The target is large ribosomal subunit protein bL21 from a Planctomycetota bacterium, possibly a single domain of it.

Target sequence: MYAVVVDGNKQFVVKAGDVVELDLRHLEPESKLELDRVLLLSNDGKVTIGQPVVAGAKVLATLLEITSEKTRIMKYRRRKNYIRRKGHRQYFSKVRIDEIVVPVA

Starting nanobody, numbered sequentially along its chain: QVKLEESGGGLVQAGGSLRLSCAASGRTDSIIFIGWFRQTPGKERELVAAIEWKYGTPHYADSVKGRFTISRDNAKSTVYLQMNSLKPEDTAVYYCAAFSDYSPEAYWGPGTQVTVSS

Backbone model:
Amino acid sequence: MYAVVVDGNKQFVVKAGDVVELDLRHLEPESKLELDRVLLLSNDGKVTIGQPVVAGAKVLATLLEITSEKTRIMKYRRRKNYIRRKGHRQYFSKVRIDEIVVPVA
Amino acid sequence: QVKLEESGGGLVQAGGSLRLSCAASGRTDSIIFIGWFRQTPGKERELVAAIEWKYGTPHYADSVKGRFTISRDNAKSTVYLQMNSLKPEDTAVYYCAAFSDYSPEAYWGPGTQVTVSS
């Protein structure tokens, strides 16, 4: 069983037990969250495509930690023999996928 | 990594047909399914058709059932979307996306414009 969910401007394929990095949320570790924009749901080999979302479907997750990643920005000057690197730190919410909730018929 | 490139878009009269192609390269053995999405300005991308990679099982949104056919070339990592009985409301940028075991985040092509004139 898996689902395709939207978080921010990104789309993710997820299943229970997965650990994914989502857009930063201002929540404490162990907070529960719901991803309710499900574009596609596969359950027991049956696939449902959302119209545009699968009504009543959601993905339950638990915040594990806030993570960060340093991104290098290459900046070229007009004189080609000069390259400058600038550090930039981006933050994410690392979550565990707990459950995919299927719609009740 | 999976790389995708769409082709086959263009201008067509209402009631006409177009065939879109999505060429996949890279780690195509990790693909779970490829989907065709469409997007109009100011709206979110809409999934209209998907094909499961392993068995080639197709799936469709209700808005395109009976008009669109998704398929895969047996010998190539290319997915097609045959679009028949086109309507002006099918006008959009069409994107293919790969969803794979390698990474939770989807891989996207750059998109191809489809315009259906009345």

Every structure and outcome here is computed, and none comes from a binding measurement.

Q: The first step combines Glu52Asp in the binder's CDR2 with Asp101His and Pro104Thr in CDR3. Glu52 grazes target Val47, Asp101 has no lasting partner, and Pro104 rests on target Val20 while hydrogen-bonding to Val13, backbone to backbone. Does predicted binding match, exceed or fall short of the starting design's?

A: It falls far short, with no reliable placement on the target. Losing proline's rigidity may loosen the backbone pairing, but the substitutions cannot be judged separately.

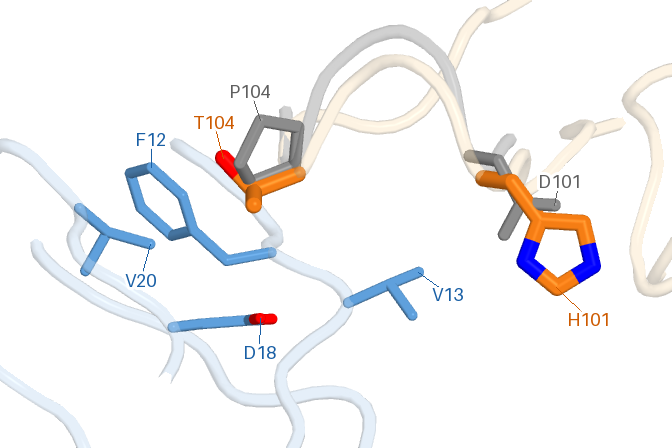
Pro104Thr and Asp101His near target Phe12, Val13, Asp18 and Val20, with old side chains gray, new ones orange and target residues blue. Each close-up shows one of several predicted models, with close polar atoms joined by dashes; the discussion ignores those that don't recur across predictions.

Q: With His59Phe, at a CDR2 residue lying against target Val47 and Ile49, is the binder predicted to become less sticky?

A: Yes, much less, and its position becomes uncertain. Although those neighbors are hydrophobic, the site may depend on histidine's particular shape or polar nitrogens.

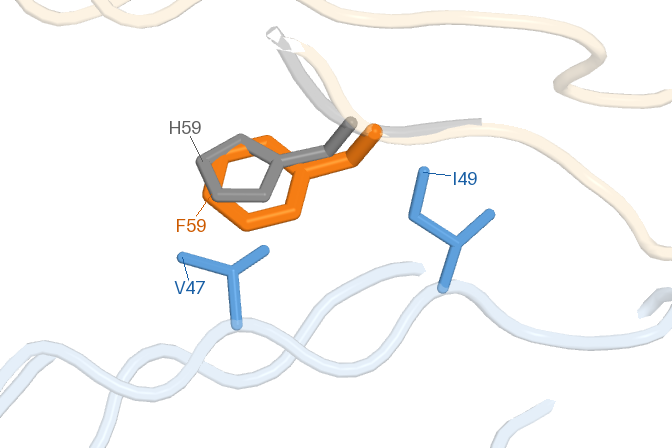
His59Phe beside target Val47 and Ile49.

Q: Ser30Gly in CDR1 joins Lys54Arg and Thr57Ser in CDR2, all at residues without a steady hold on the target. How would you describe the predicted impact?

A: Positive, and this variant becomes the incumbent, the best design so far. The new residues stay off the target too, so contacts neither explain the gain nor single out a substitution.

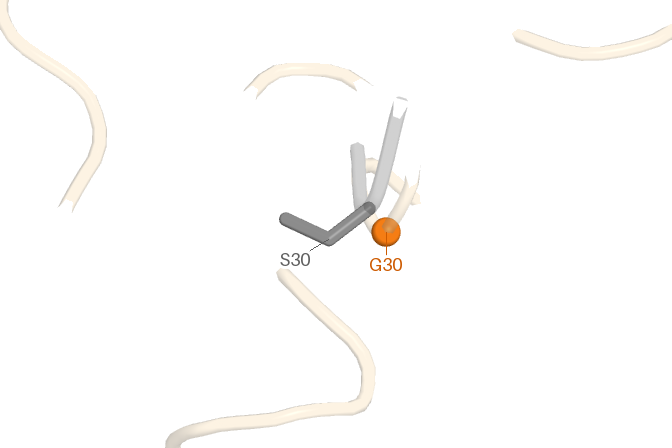
Ser30Gly, with no target residue close enough to draw.

Q: Tyr55Asp replaces a CDR2 residue with no regular target contact. Is it predicted to improve on the incumbent?

A: Yes, an improvement, and it is carried forward. Asp55 finds no partner itself, but binder Asp101 gains a salt bridge with target Lys15, suggesting an indirect benefit.

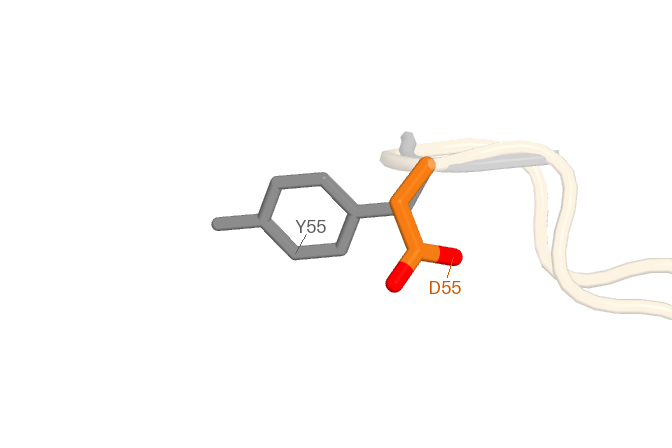
Tyr55Asp, with no target residue within drawing range.

Q: His59Phe now comes with Ser100Glu and Glu105Asp in CDR3. His59 meets target Val47 and Ile49, Ser100 brushes Val13, and Glu105 lies along Lys10 and Phe12, forming a salt bridge with the lysine. Does predicted binding match, exceed or fall short of the incumbent's?

A: It falls far short, and no dependable complex emerges. His59Phe was damaging alone and could account for this, leaving the other substitutions' effects unknown.

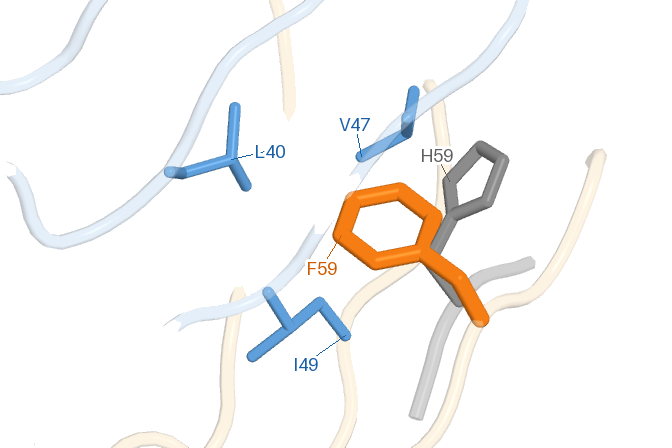
His59Phe among target Leu40, Val47 and Ile49.

Q: With Glu52Trp, where the glutamate only skims target Val47, does the modelled binder become less sticky?

A: Yes, far less, with no clear docking position. A light contact need not mean spare room, and the bulky indole may crowd the target's strands.

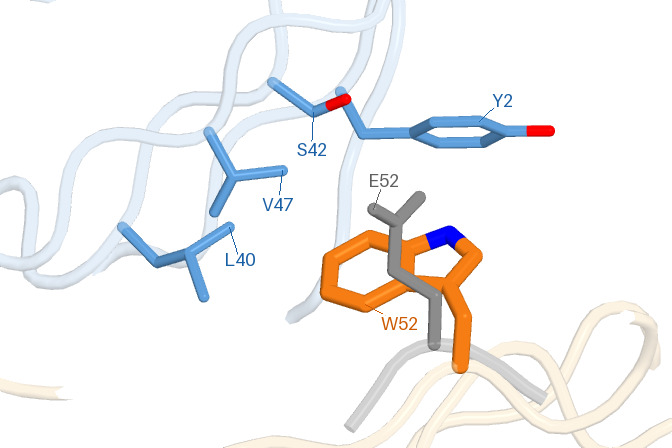
Glu52Trp near target Tyr2, Leu40, Ser42 and Val47.

Q: Phe99 in CDR3 nestles against target Val4, Gln11 and Val13. What is the predicted impact of Phe99Ile?

A: Strongly negative: the binder cannot be placed with confidence. Isoleucine is hydrophobic too, but probably cannot cover this patch as a flat ring does.

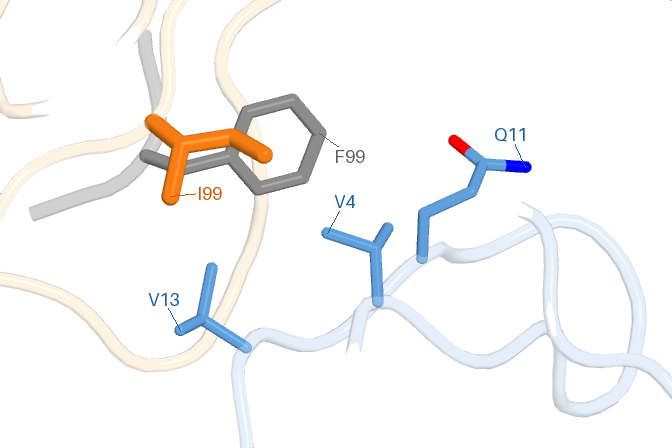
Phe99Ile facing target Val4, Gln11 and Val13.

Q: Is His59Trp, which enlarges the ring against target Val47 and Ile49, predicted to be an improvement?

A: No, a long step backward, without a trustworthy binding arrangement. Tryptophan keeps a ring nitrogen, so that feature alone seems insufficient without histidine's compact shape.

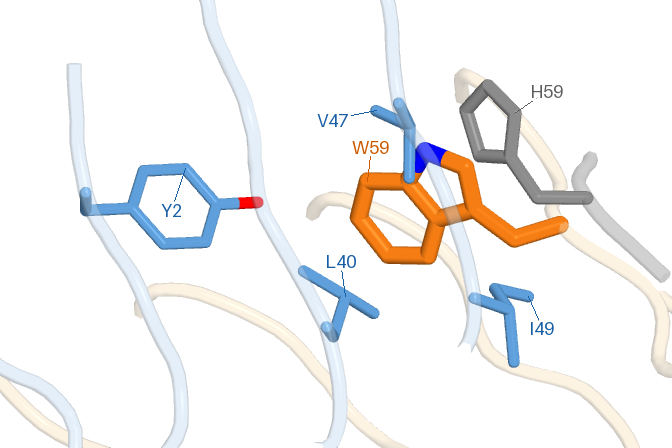
His59Trp near target Tyr2, Leu40, Val47 and Ile49.

Q: Ser100Tyr replaces a small residue that lightly touches target Val13. Does the variant retain, exceed or fall short of the incumbent's predicted binding?

A: It falls far short. Tyrosine still only brushes Val13, and binder Asp101 loses its salt bridge with target Lys15. The ring may disturb CDR3 while adding no useful contact.

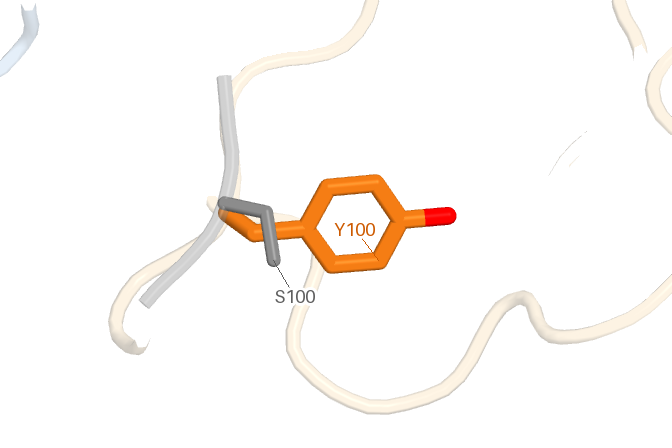
Ser100Tyr, with no target residue near enough to show.

Q: Phe99Tyr, Ser103Asp and Ala106Leu arrive together in CDR3. Phe99 covers target Val4, Gln11 and Val13, Ser103 grazes Val13, and Ala106 sits against Gln11, sharing a backbone hydrogen bond. Is the binder predicted to become less sticky?

A: Yes, much less, and the complex is poorly defined. A buried hydroxyl at 99 or extra bulk at 106 could be responsible, but nothing isolates the cause.

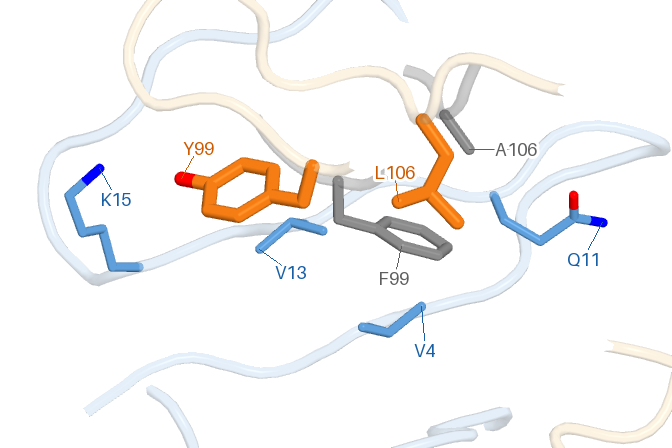
Phe99Tyr and Ala106Leu near target Val4, Gln11, Val13 and Lys15.

Q: In the incumbent, Pro104 leans on target Phe12 and Val20 and pairs with the backbone of Val13. How would you describe the predicted impact of Pro104Glu?

A: Strongly negative. Glutamate keeps the hydrogen bond and the Val20 contact but loses Phe12, and binder Asp101 parts from target Lys15. Proline's ring probably both fits this hydrophobic spot and braces the loop.

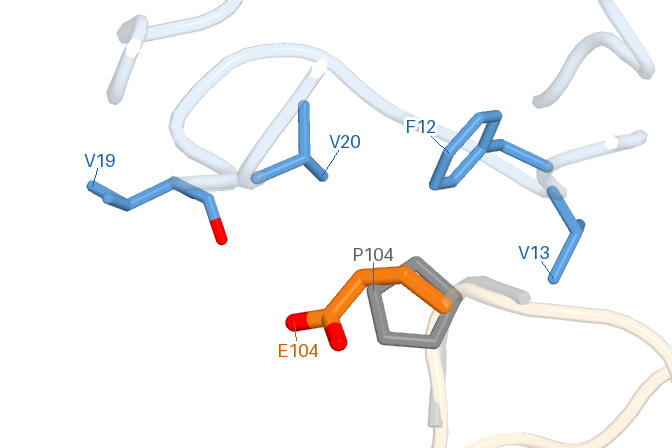
Pro104Glu beside target Phe12, Val13, Val19 and Val20.

Q: This step joins Phe33Val in CDR1 to Asp101Pro and Pro104Glu. Phe33 presses on target Tyr2, Val4 and Leu40, Asp101 pairs with Lys15, and Pro104 meets Phe12, Val13 and Val20. Is an improvement predicted?

A: No, a major setback, with no settled placement. Pro104Glu is already costly alone. Shrinking Phe33 and removing Asp101's charge may add to the damage.

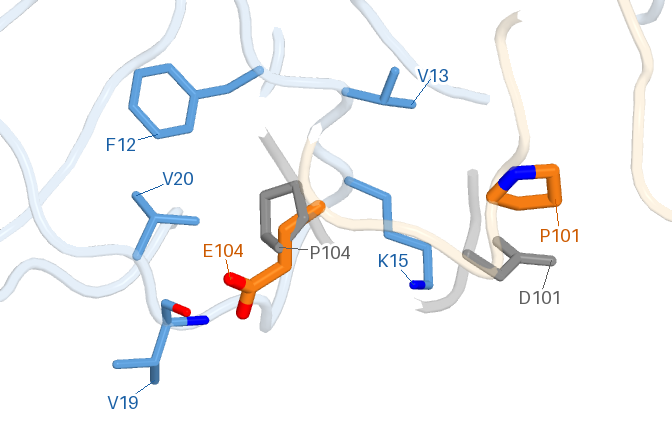
Pro104Glu and Asp101Pro near target Phe12, Val13, Lys15 and Val20.

Q: His59Val puts a small, branched side chain where histidine meets target Val47 and Ile49. Does predicted binding match, exceed or fall short of the incumbent's?

A: It falls far short. Yet valine keeps both contacts, while binder Glu52 gains a hydrogen bond to target Tyr2 and closer contact with Val47. The contacts do not explain the loss, though larger and smaller replacements both faring badly suggests a specific need for histidine.

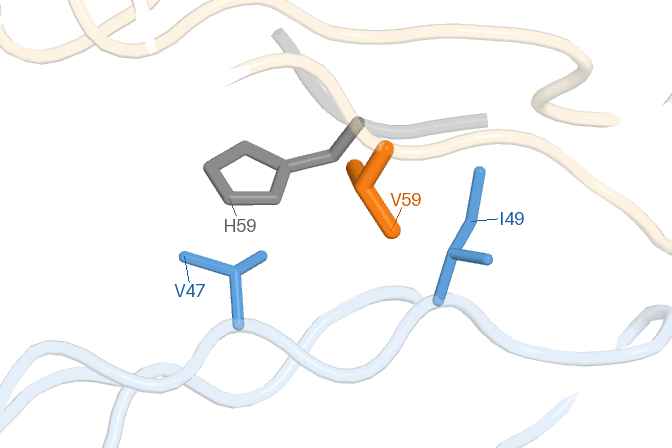
His59Val beside target Val47 and Ile49.

Q: With Ser103Arg, where the serine just reaches target Val13, is the binder predicted to become less sticky?

A: No, it is predicted to be stickier, and becomes the incumbent. Arginine has no consistent target contact, and binder Glu105 loses its salt bridge with target Lys10. The contacts leave the gain unexplained, but that bridge appears dispensable.

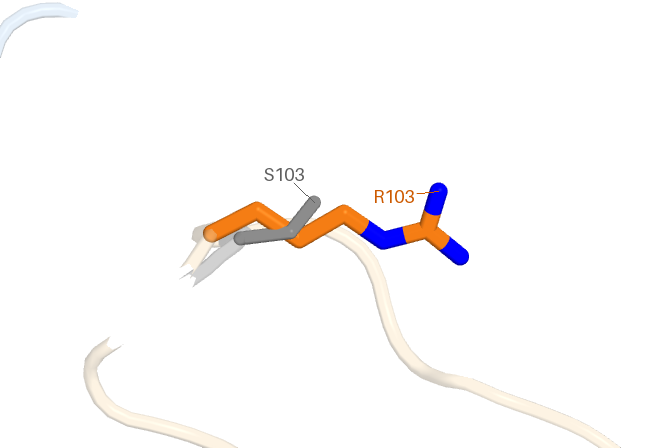
Ser103Arg, with no target residue close enough to appear.

Q: Glu52Phe, His59Val and Ser100Phe come together. Glu52 skims target Tyr2 and Val47, His59 rests on Val47 and Ile49, and Ser100 grazes Val13. What is the predicted impact?

A: Strongly negative, with no credible docking. This fits the earlier losses from His59Val and from aromatic rings at 52 and 100, though the blame cannot be divided.

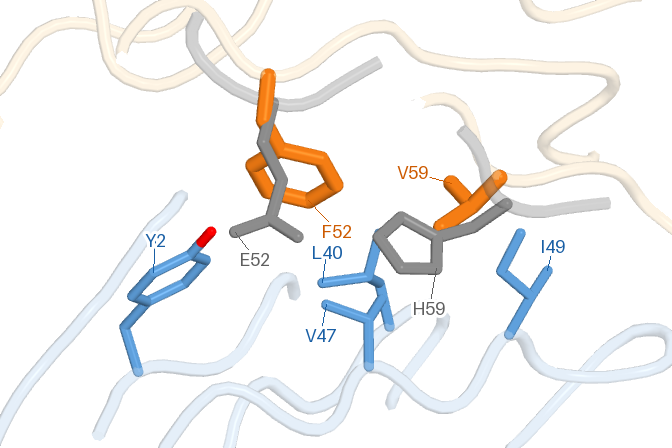
His59Val and Glu52Phe near target Tyr2, Leu40, Val47 and Ile49.

Q: Is Phe99Val, replacing the ring over target Val4, Gln11 and Val13, predicted to improve on the incumbent?

A: No, it is much worse, and its placement is unresolved. Like isoleucine, valine probably leaves too much of the patch uncovered.

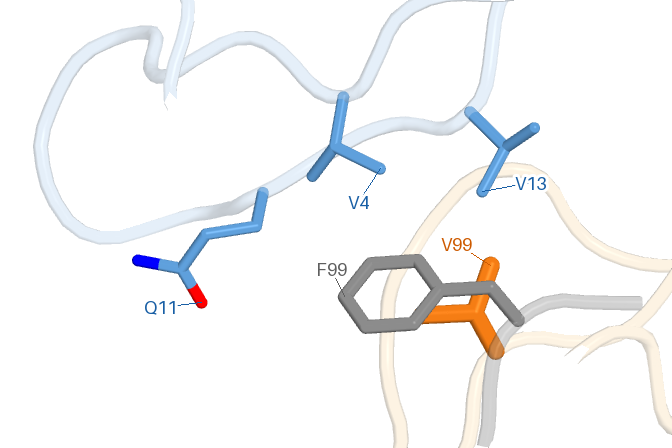
Phe99Val facing target Val4, Gln11 and Val13.

Q: Phe99Leu, Pro104Leu and Ala106Thr alter CDR3 together. Phe99 contacts target Val4, Gln11 and Val13, Pro104 meets Phe12, Val13 and Val20, and Ala106 pairs with Gln11. Does predicted binding match, exceed or fall short of the incumbent's?

A: It falls far short, with no convincing complex. The variant gives up both the phenylalanine and the proline, each costly to replace alone, so Ala106Thr cannot be judged.

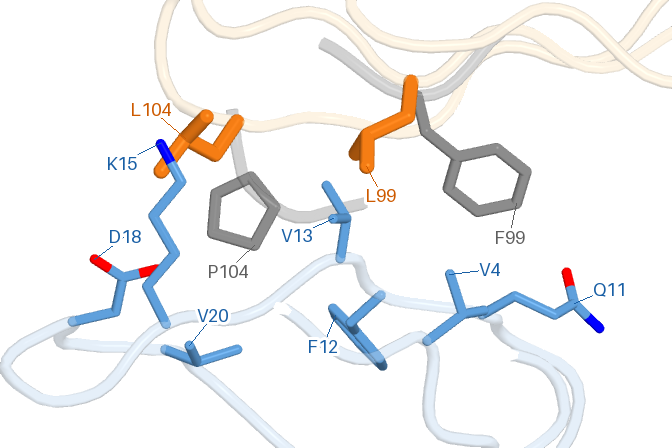
Pro104Leu and Phe99Leu, overlaid on the earlier design's pose, near target Val4, Gln11, Phe12, Val13 and Val20.

The best design overall carries Ser30Gly, Lys54Arg, Tyr55Asp, Thr57Ser and Ser103Arg. It is predicted to bind far better than the start, with a confidently modelled interface.

Final sequence: QVKLEESGGGLVQAGGSLRLSCAASGRTDGIIFIGWFRQTPGKERELVAAIEWRDGSPHYADSVKGRFTISRDNAKSTVYLQMNSLKPEDTAVYYCAAFSDYRPEAYWGPGTQVTVSS

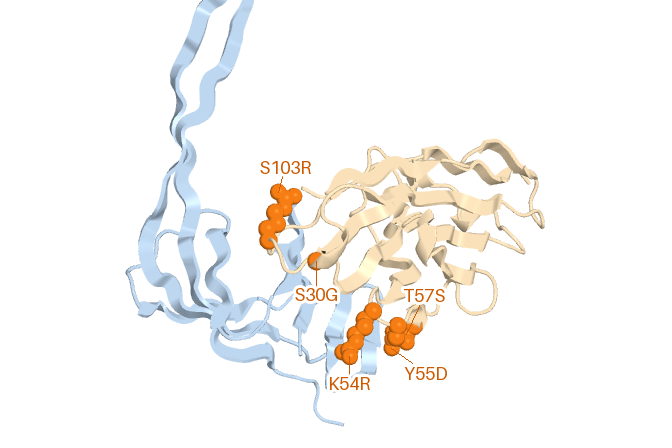
The whole final complex, with the target pale blue, the binder pale orange and side chains that differ from the start as orange spheres.

Q: What does this target want from a binder?

A: The predictions favor hydrophobic cover for its strands, together with backbone pairing. Binder Phe99 supplies a flat ring over target Val4, Gln11 and Val13, and His59 a compact, polar ring against Val47 and Ile49. A rigid Pro104 and a small Ala106 hydrogen-bond to the backbones of target Val13 and Gln11, with binder Glu105 lying along target Lys10 and Phe12.

Other support comes from positions never tested alone. Binder Ile32 and Phe33 cover the patch around target Tyr2. In the framework, Phe37 meets target Leu39, Leu47 meets target Leu40 and Ile49, Glu44 forms a salt bridge with target Arg37, and Trp108 hydrogen-bonds to target Gln11.

The predictions argue against replacing His59 or Pro104, trading Phe99 for an aliphatic residue, or adding aromatic bulk at 52 or 100. They favor keeping this core and varying loop positions with little or no target contact, as with Asp55 and Arg103.